# Nanobody design against an Imm63 family immunity protein

The target was an Imm63 family immunity protein from Pseudomonadota, possibly a single domain of it.

Target sequence: MVASIHEIQSMVDELGKIVDAPKSSLIVLSAPADDGAPYVELHDNSFSYVSSERGYEIYNKSTGSLDELLYWIMSRVVRQMAVKYELDNRAGNCDTRRVYFSRFVQLLGEIKPEWAELARQDVDEILKSSPYLDS

Starting nanobody, numbered sequentially along the chain: QVQLQESGGGLVQAGGSLRLSCAASGTISWIIGMGWYRQAPGKEREFVATIYSGGKTKYADSVKGRFTISRDNAKNTVYLQMNSLKPEDTAVYYCAVLILSPSRLIYWGQGTQVTVSS

Every structure described here, and every gain, loss or lack of effect, is a computational estimate and not a measurement.

## CDR3 and the target's amino-terminal region

The first variant put arginine in place of Pro102, in the binder's CDR3, and it ranked higher than the starting design. Proline had rested against the target's Ala3 and Leu66. Arginine kept the Ala3 contact, lay against Glu7 and formed a salt bridge with it, and donated a hydrogen bond to the backbone of Met1. A long, positively charged side chain probably suits this site because it can reach both an acidic helix residue and the exposed backbone nearby.

Other contacts shifted too. The binder's Trp30, Ile32 and Arg104 gained packing against the target's Leu15, Ile18 and Glu14, respectively. The binder's Leu98 and Leu105 loosened from the helix, and its Lys56 lost a salt bridge to Glu110 that reappeared in later models. This variant became the working design.

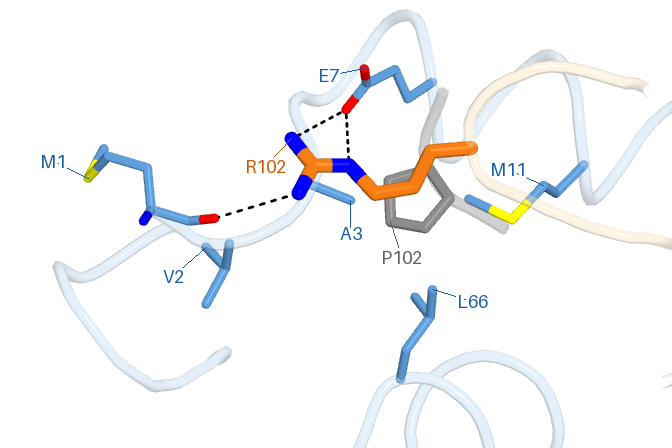
Arginine in place of Pro102, with the old side chain in gray, the new one in orange and target residues, including Met1, Ala3, Glu7 and Leu66, in blue. Here and below, any dashes link polar atoms that lie close in one sampled model; the description keeps to bonds found in a majority of the models.

With isoleucine in place of Leu98 and tyrosine in place of Arg104, both in CDR3, the modelled interaction became much weaker. Leu98 had only grazed the target's Glu14, whereas Arg104 had packed against it and formed a salt bridge, despite lying near the target's positively charged Lys17. The variant could not be placed on the target with confidence. Losing the charge pair is a plausible cause, but neither change was tested alone.

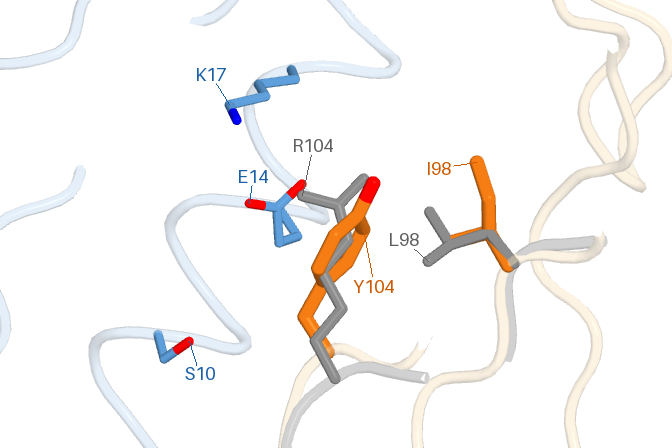
Isoleucine in place of Leu98 and tyrosine in place of Arg104, with the target's Ser10, Glu14 and Lys17.

Tyrosine in place of the binder's Leu100 ranked far lower than the working design. Leucine had lain against Met11 and Leu15, two hydrophobic residues one turn apart on the target's helix. No reliable binding arrangement emerged with tyrosine, whose larger, rigid ring and polar hydroxyl may fit poorly on a patch that accommodated leucine.

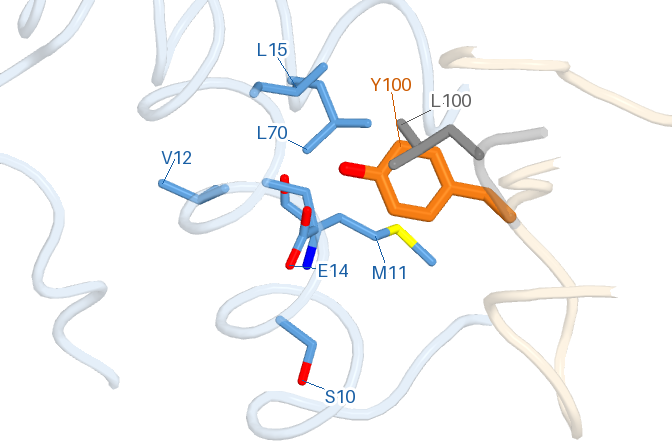
Tyrosine in place of Leu100, with target residues including Met11, Glu14, Leu15 and Leu70.

## CDR2 and the neighborhood of the target's Pro113

Aspartate in place of Ser53, in CDR2, made the modelled interaction stronger. Serine had formed a hydrogen bond with the backbone of the target's Ile111. Aspartate gave this up and packed against Pro113, although that put its negative charge near the target's Glu114. Meanwhile the binder's Trp30 gained contact with Ile111 and its Arg102 with Met11, while its Ile32 lost contact with Ile18. The added packing may have outweighed the lost bond and the like charges, but the contacts give no clear explanation. Asp53 joined Arg102 in the working design.

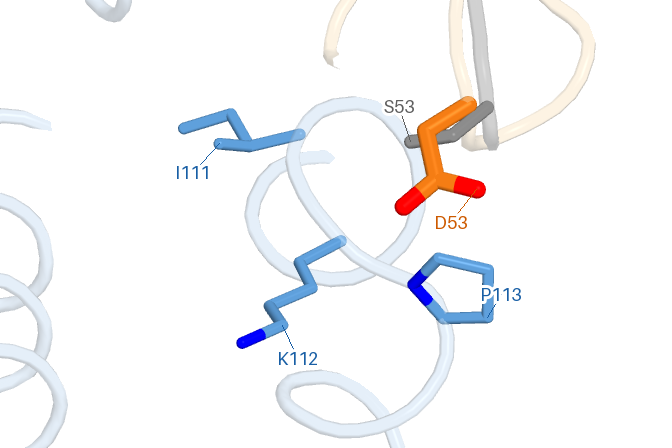
Aspartate in place of Ser53, with the target's Ile111, Lys112 and Pro113.

## Backbone and side chains across the binding loops

A variant with glycine in place of Ser101, in CDR3, fell far down the ranking. Both residues made only a glancing contact with the target's Met11, and the one loss was the packing of the neighboring Arg102 against that methionine. This hardly accounts for so large an effect. Glycine allows more backbone conformations, so it may have loosened the loop between Leu100 and Arg102.

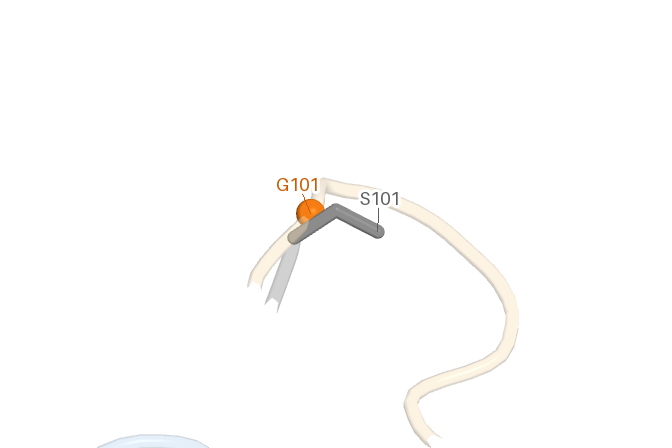
Glycine in place of Ser101, with no target residue near enough to be drawn.

The modelled interaction also weakened sharply with tryptophan in place of the binder's Asp53. Locally the exchange looked attractive, since tryptophan kept the contact with the target's Pro113, added one with Lys112 and removed the like charge near Glu114. However, the binder's Trp30 lost its contact with Ile111, and its Arg104 lost both packing and the salt bridge with Glu14. The bulky ring may have shifted the nanobody, gaining one contact at the expense of others.

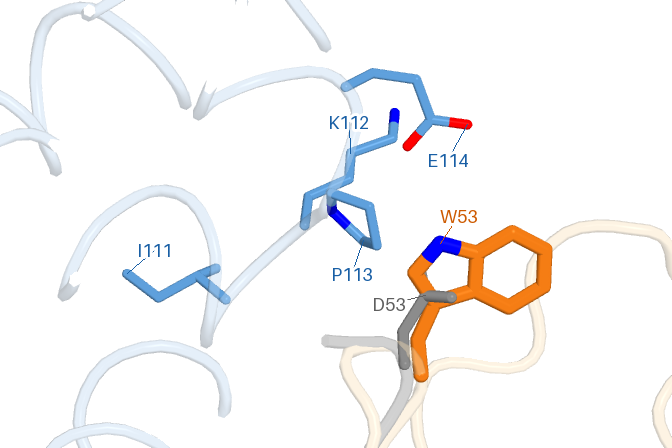
Tryptophan in place of Asp53, with the target's Ile111, Lys112, Pro113 and Glu114.

Isoleucine in place of Trp30, in CDR1, ranked much lower and left the binder's position uncertain. Tryptophan had touched the target's Leu15, Ile111, Lys112 and Trp115, spanning two regions far apart in the sequence. Isoleucine is also hydrophobic, but it probably cannot cover the same surface as the broad indole ring.

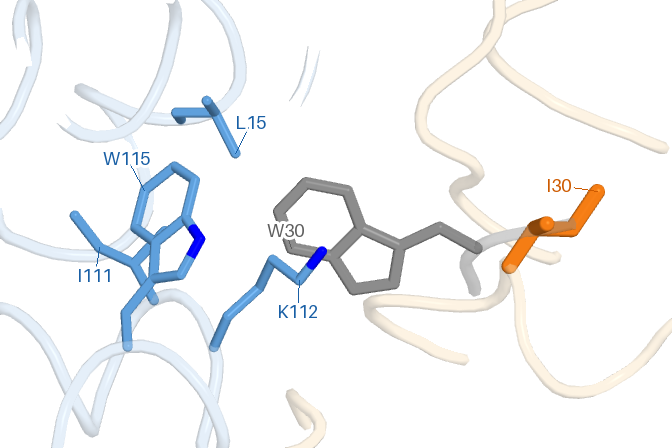
Isoleucine in place of Trp30, with the target's Leu15, Ile111, Lys112 and Trp115.

Asparagine in place of the binder's Arg102 gave a much weaker modelled interaction. In the working design, arginine formed hydrogen bonds to the backbone of the target's Met1 and Val2, packed against Ala3, Glu7 and Met11, and paired with the charge of Glu7. Asparagine held no consistent contact, and the binder's Leu100 moved from the target's Leu15 to Leu70. Polarity alone was apparently no substitute for arginine's reach and charge.

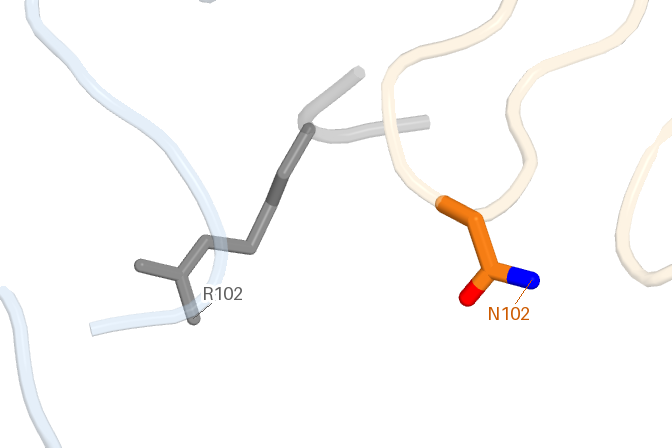
Asparagine in place of Arg102, with the old binder superimposed on the new pose and no target residue near enough to be drawn.

The next variant combined phenylalanine in place of Trp30 with leucine in place of Arg102, and it ranked far lower. Its placement on the target was unreliable. Phenylalanine offers a smaller aromatic surface to the patch around the target's Trp115, and leucine can form neither arginine's salt bridge nor its side-chain hydrogen bonds. Either change could have been responsible, so this did not establish whether phenylalanine alone would be tolerated.

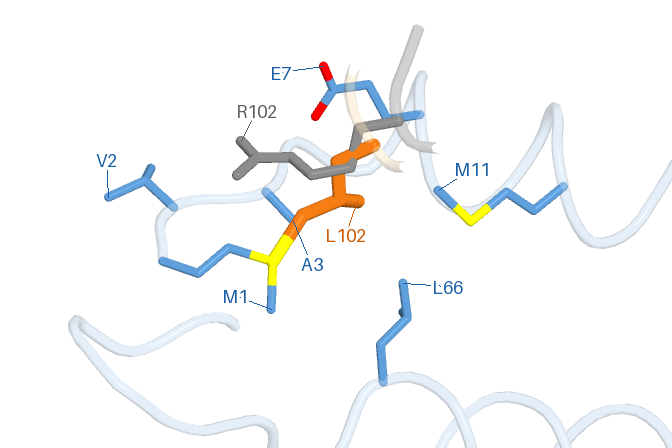
Leucine in place of Arg102, with target residues including Met1, Ala3, Glu7 and Met11.

## CDR2 and the surface around the target's Ile18

Tryptophan in place of Lys56 in CDR2, together with valine in place of Arg102 in CDR3, greatly weakened the modelled interaction. Lys56 had formed salt bridges with the target's Asp20 and Glu110 and a hydrogen bond to the backbone of Ile18. The variant thus lacked two positive charges that had faced acidic residues, and it found no convincing orientation. The cost could not be divided between the two changes.

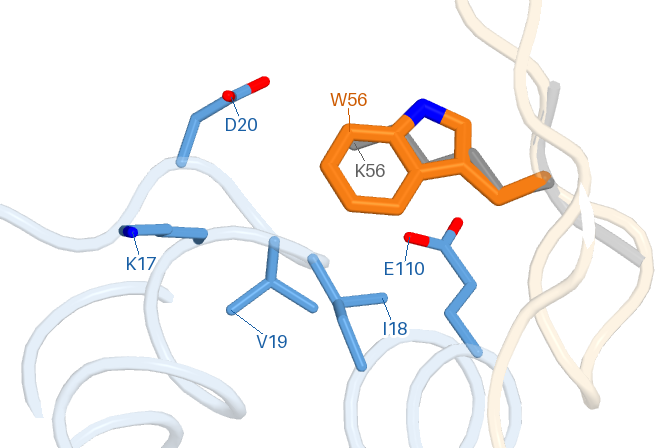
Tryptophan in place of Lys56, with the variant superimposed on the earlier pose and target residues including Ile18, Asp20 and Glu110.

Alanine in place of Tyr52 in CDR2 and histidine in place of Ser101 in CDR3 together ranked far lower, with no dependable model of the complex. Tyrosine had packed against the target's Ile18, which alanine's methyl group would struggle to reach. Histidine added bulk where serine had only brushed Met11. Lost packing, a disturbed loop or both may have contributed.

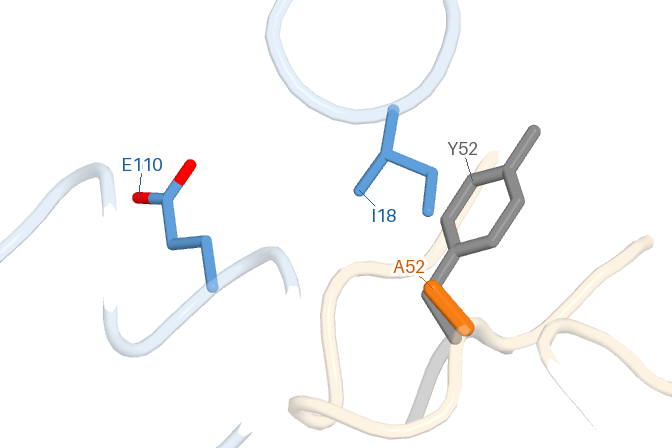
Alanine in place of Tyr52, with the target's Ile18 and Glu110.

When asparagine stood in place of Gly54, in CDR2, the modelled interaction became far weaker. Glycine had lightly touched the target's Gly109, Glu110, Ile111 and Pro113, and the variant had no trustworthy placement. Where a loop passes this close to the target, there may be little room for a side chain.

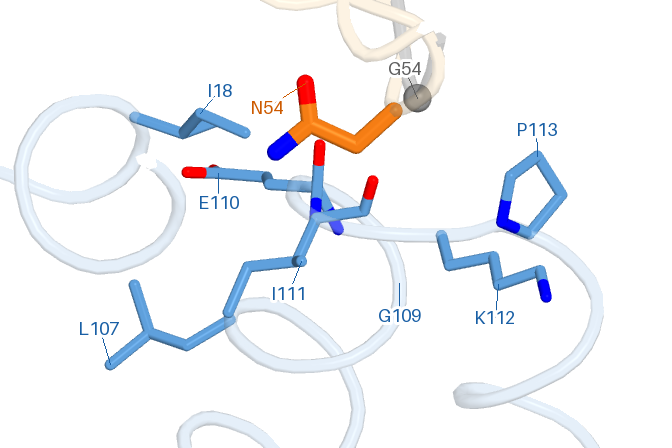
Asparagine in place of Gly54, with the variant superimposed on the earlier pose and target residues including Gly109, Glu110, Ile111 and Pro113.

## Positions facing the target's Glu14, Ile18 and Glu110

Tyrosine in place of the binder's Leu98 ranked much lower, and the complex could not be modelled confidently. Leucine's faint contact with the target's Glu14 does little to explain this. A wide, rigid ring may have crowded the interface or altered the shape of CDR3.

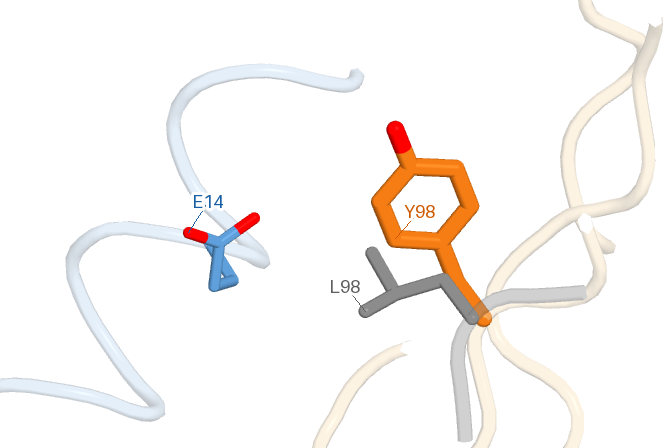
Tyrosine in place of Leu98, with the variant superimposed on the earlier pose beside the target's Glu14.

A large drop in rank followed glutamate in place of Asp53 and isoleucine in place of Lys56, both in CDR2. The binder's orientation was again unresolved. Glutamate lengthened an acidic side chain already near the target's Glu114, while isoleucine removed the charge that paired with Asp20 and Glu110. The loop probably became a poorer match for this acidic surface, though the two effects were not separated.

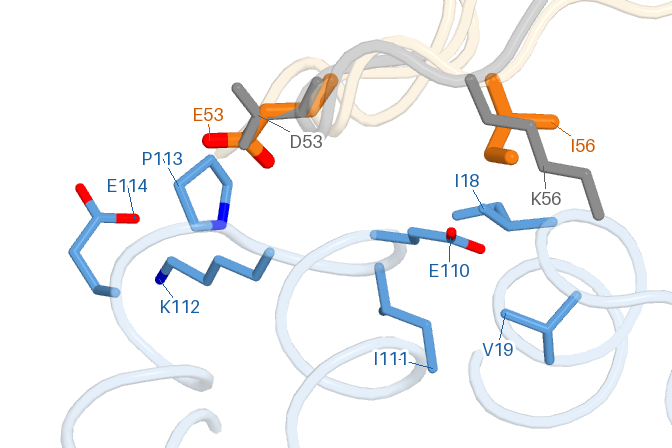
Glutamate in place of Asp53 and isoleucine in place of Lys56, with target residues including Ile18, Glu110, Pro113 and Glu114.

Phenylalanine in place of the binder's Tyr52 left the ranking essentially unchanged. Both rings packed against the target's Ile18, suggesting that the hydroxyl contributed little. The working design kept tyrosine.

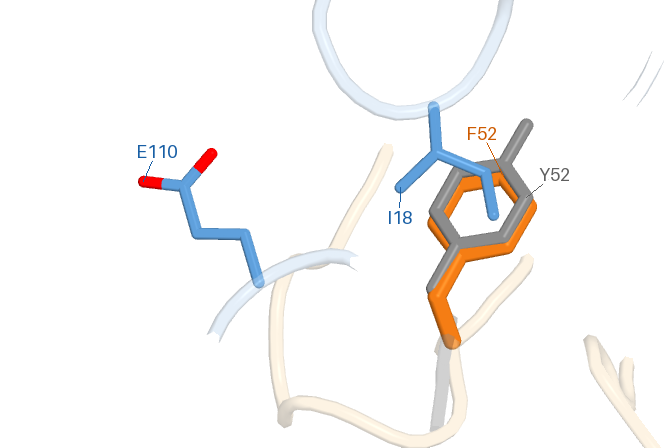
Phenylalanine in place of Tyr52, with the target's Ile18 and Glu110.

## CDR3 along the target's Glu7 to Lys17

With lysine in place of Leu98 and glycine in place of Ser103, both in CDR3, the modelled interaction grew stronger. Lysine turned a marginal contact with the target's Glu14 into a salt bridge, although it also came near Lys17. Glycine grazed Glu7, where serine had made no lasting target contact. The binder's Arg102 lost its hydrogen bond to Val2 and its packing on Met11, and Arg104 no longer packed on Glu14. A slender, flexible cation may suit position 98 better than tyrosine did, but glycine could also have helped the loop settle. Both changes were carried into the working design.

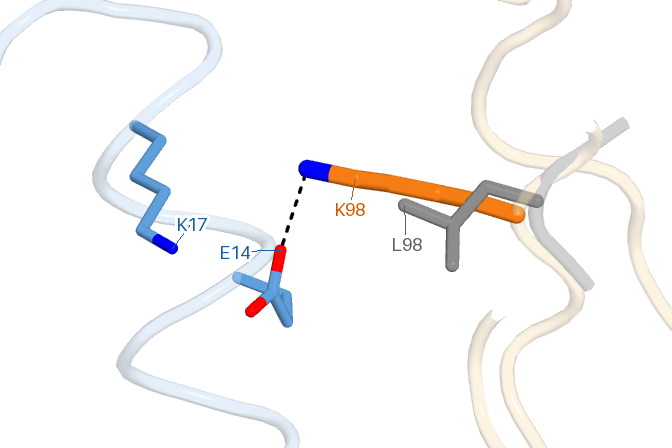
Lysine in place of Leu98, with the target's Glu14 and Lys17.

Asparagine in place of Leu105, also in CDR3, ranked about level with the working design. Leucine's packing against the target's Ser10 gave way to a light touch on Glu14, while the binder's Arg102 regained contact with Met11. These small shifts may have offset each other, and leucine was retained.

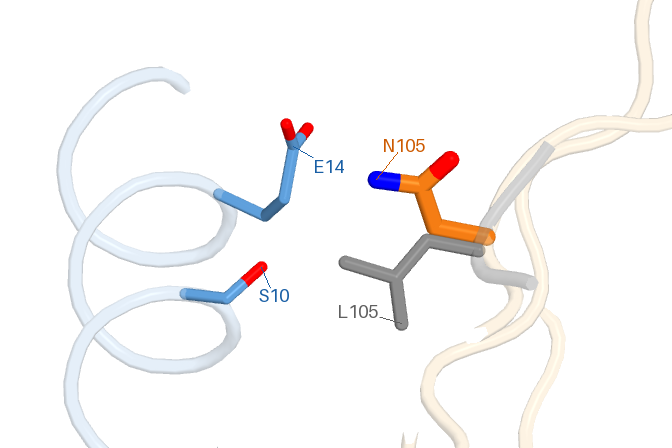
Asparagine in place of Leu105, with the target's Ser10 and Glu14.

## The resulting interface

The best design carried Asp53, Lys98, Arg102 and Gly103. It ranked far higher than the starting nanobody, although confidence in its predicted interface was only moderate.

Final sequence: QVQLQESGGGLVQAGGSLRLSCAASGTISWIIGMGWYRQAPGKEREFVATIYDGGKTKYADSVKGRFTISRDNAKNTVYLQMNSLKPEDTAVYYCAVKILSRGRLIYWGQGTQVTVSS

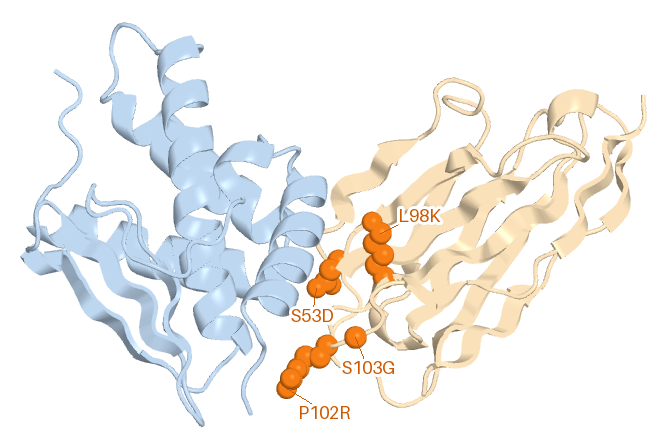
The whole final complex, with the target in pale blue, the binder in pale orange and side chains that differ from the start as orange spheres.

The predictions favored a hydrophobic center. The binder's Trp30 supplied a broad ring across the target's Leu15, Ile111, Lys112 and Trp115, and Leu100 a medium aliphatic side chain against Met11 and Leu15, which Ile32 also touched. At position 52, either tyrosine or phenylalanine served to cover the target's Ile18.

Around this center, they favored long, positive side chains facing the target's acids: Arg102 at Glu7 and the amino-terminal backbone, Lys56 at Asp20 and Glu110, and Lys98 at Glu14. The evidence was most direct for Arg102, since positions 56 and 104 and the lysine at 98 were tested only in paired changes. The binder's Lys58 also paired with Asp20 but was never varied.

The predictions further favored keeping Asp53 and Gly54 compact and retaining Ser101, while position 105 accepted leucine or asparagine. They argued against large aromatic rings at 53, 98 and 100, against shrinking Trp30, and against removing the positive charges that met the target's acidic residues.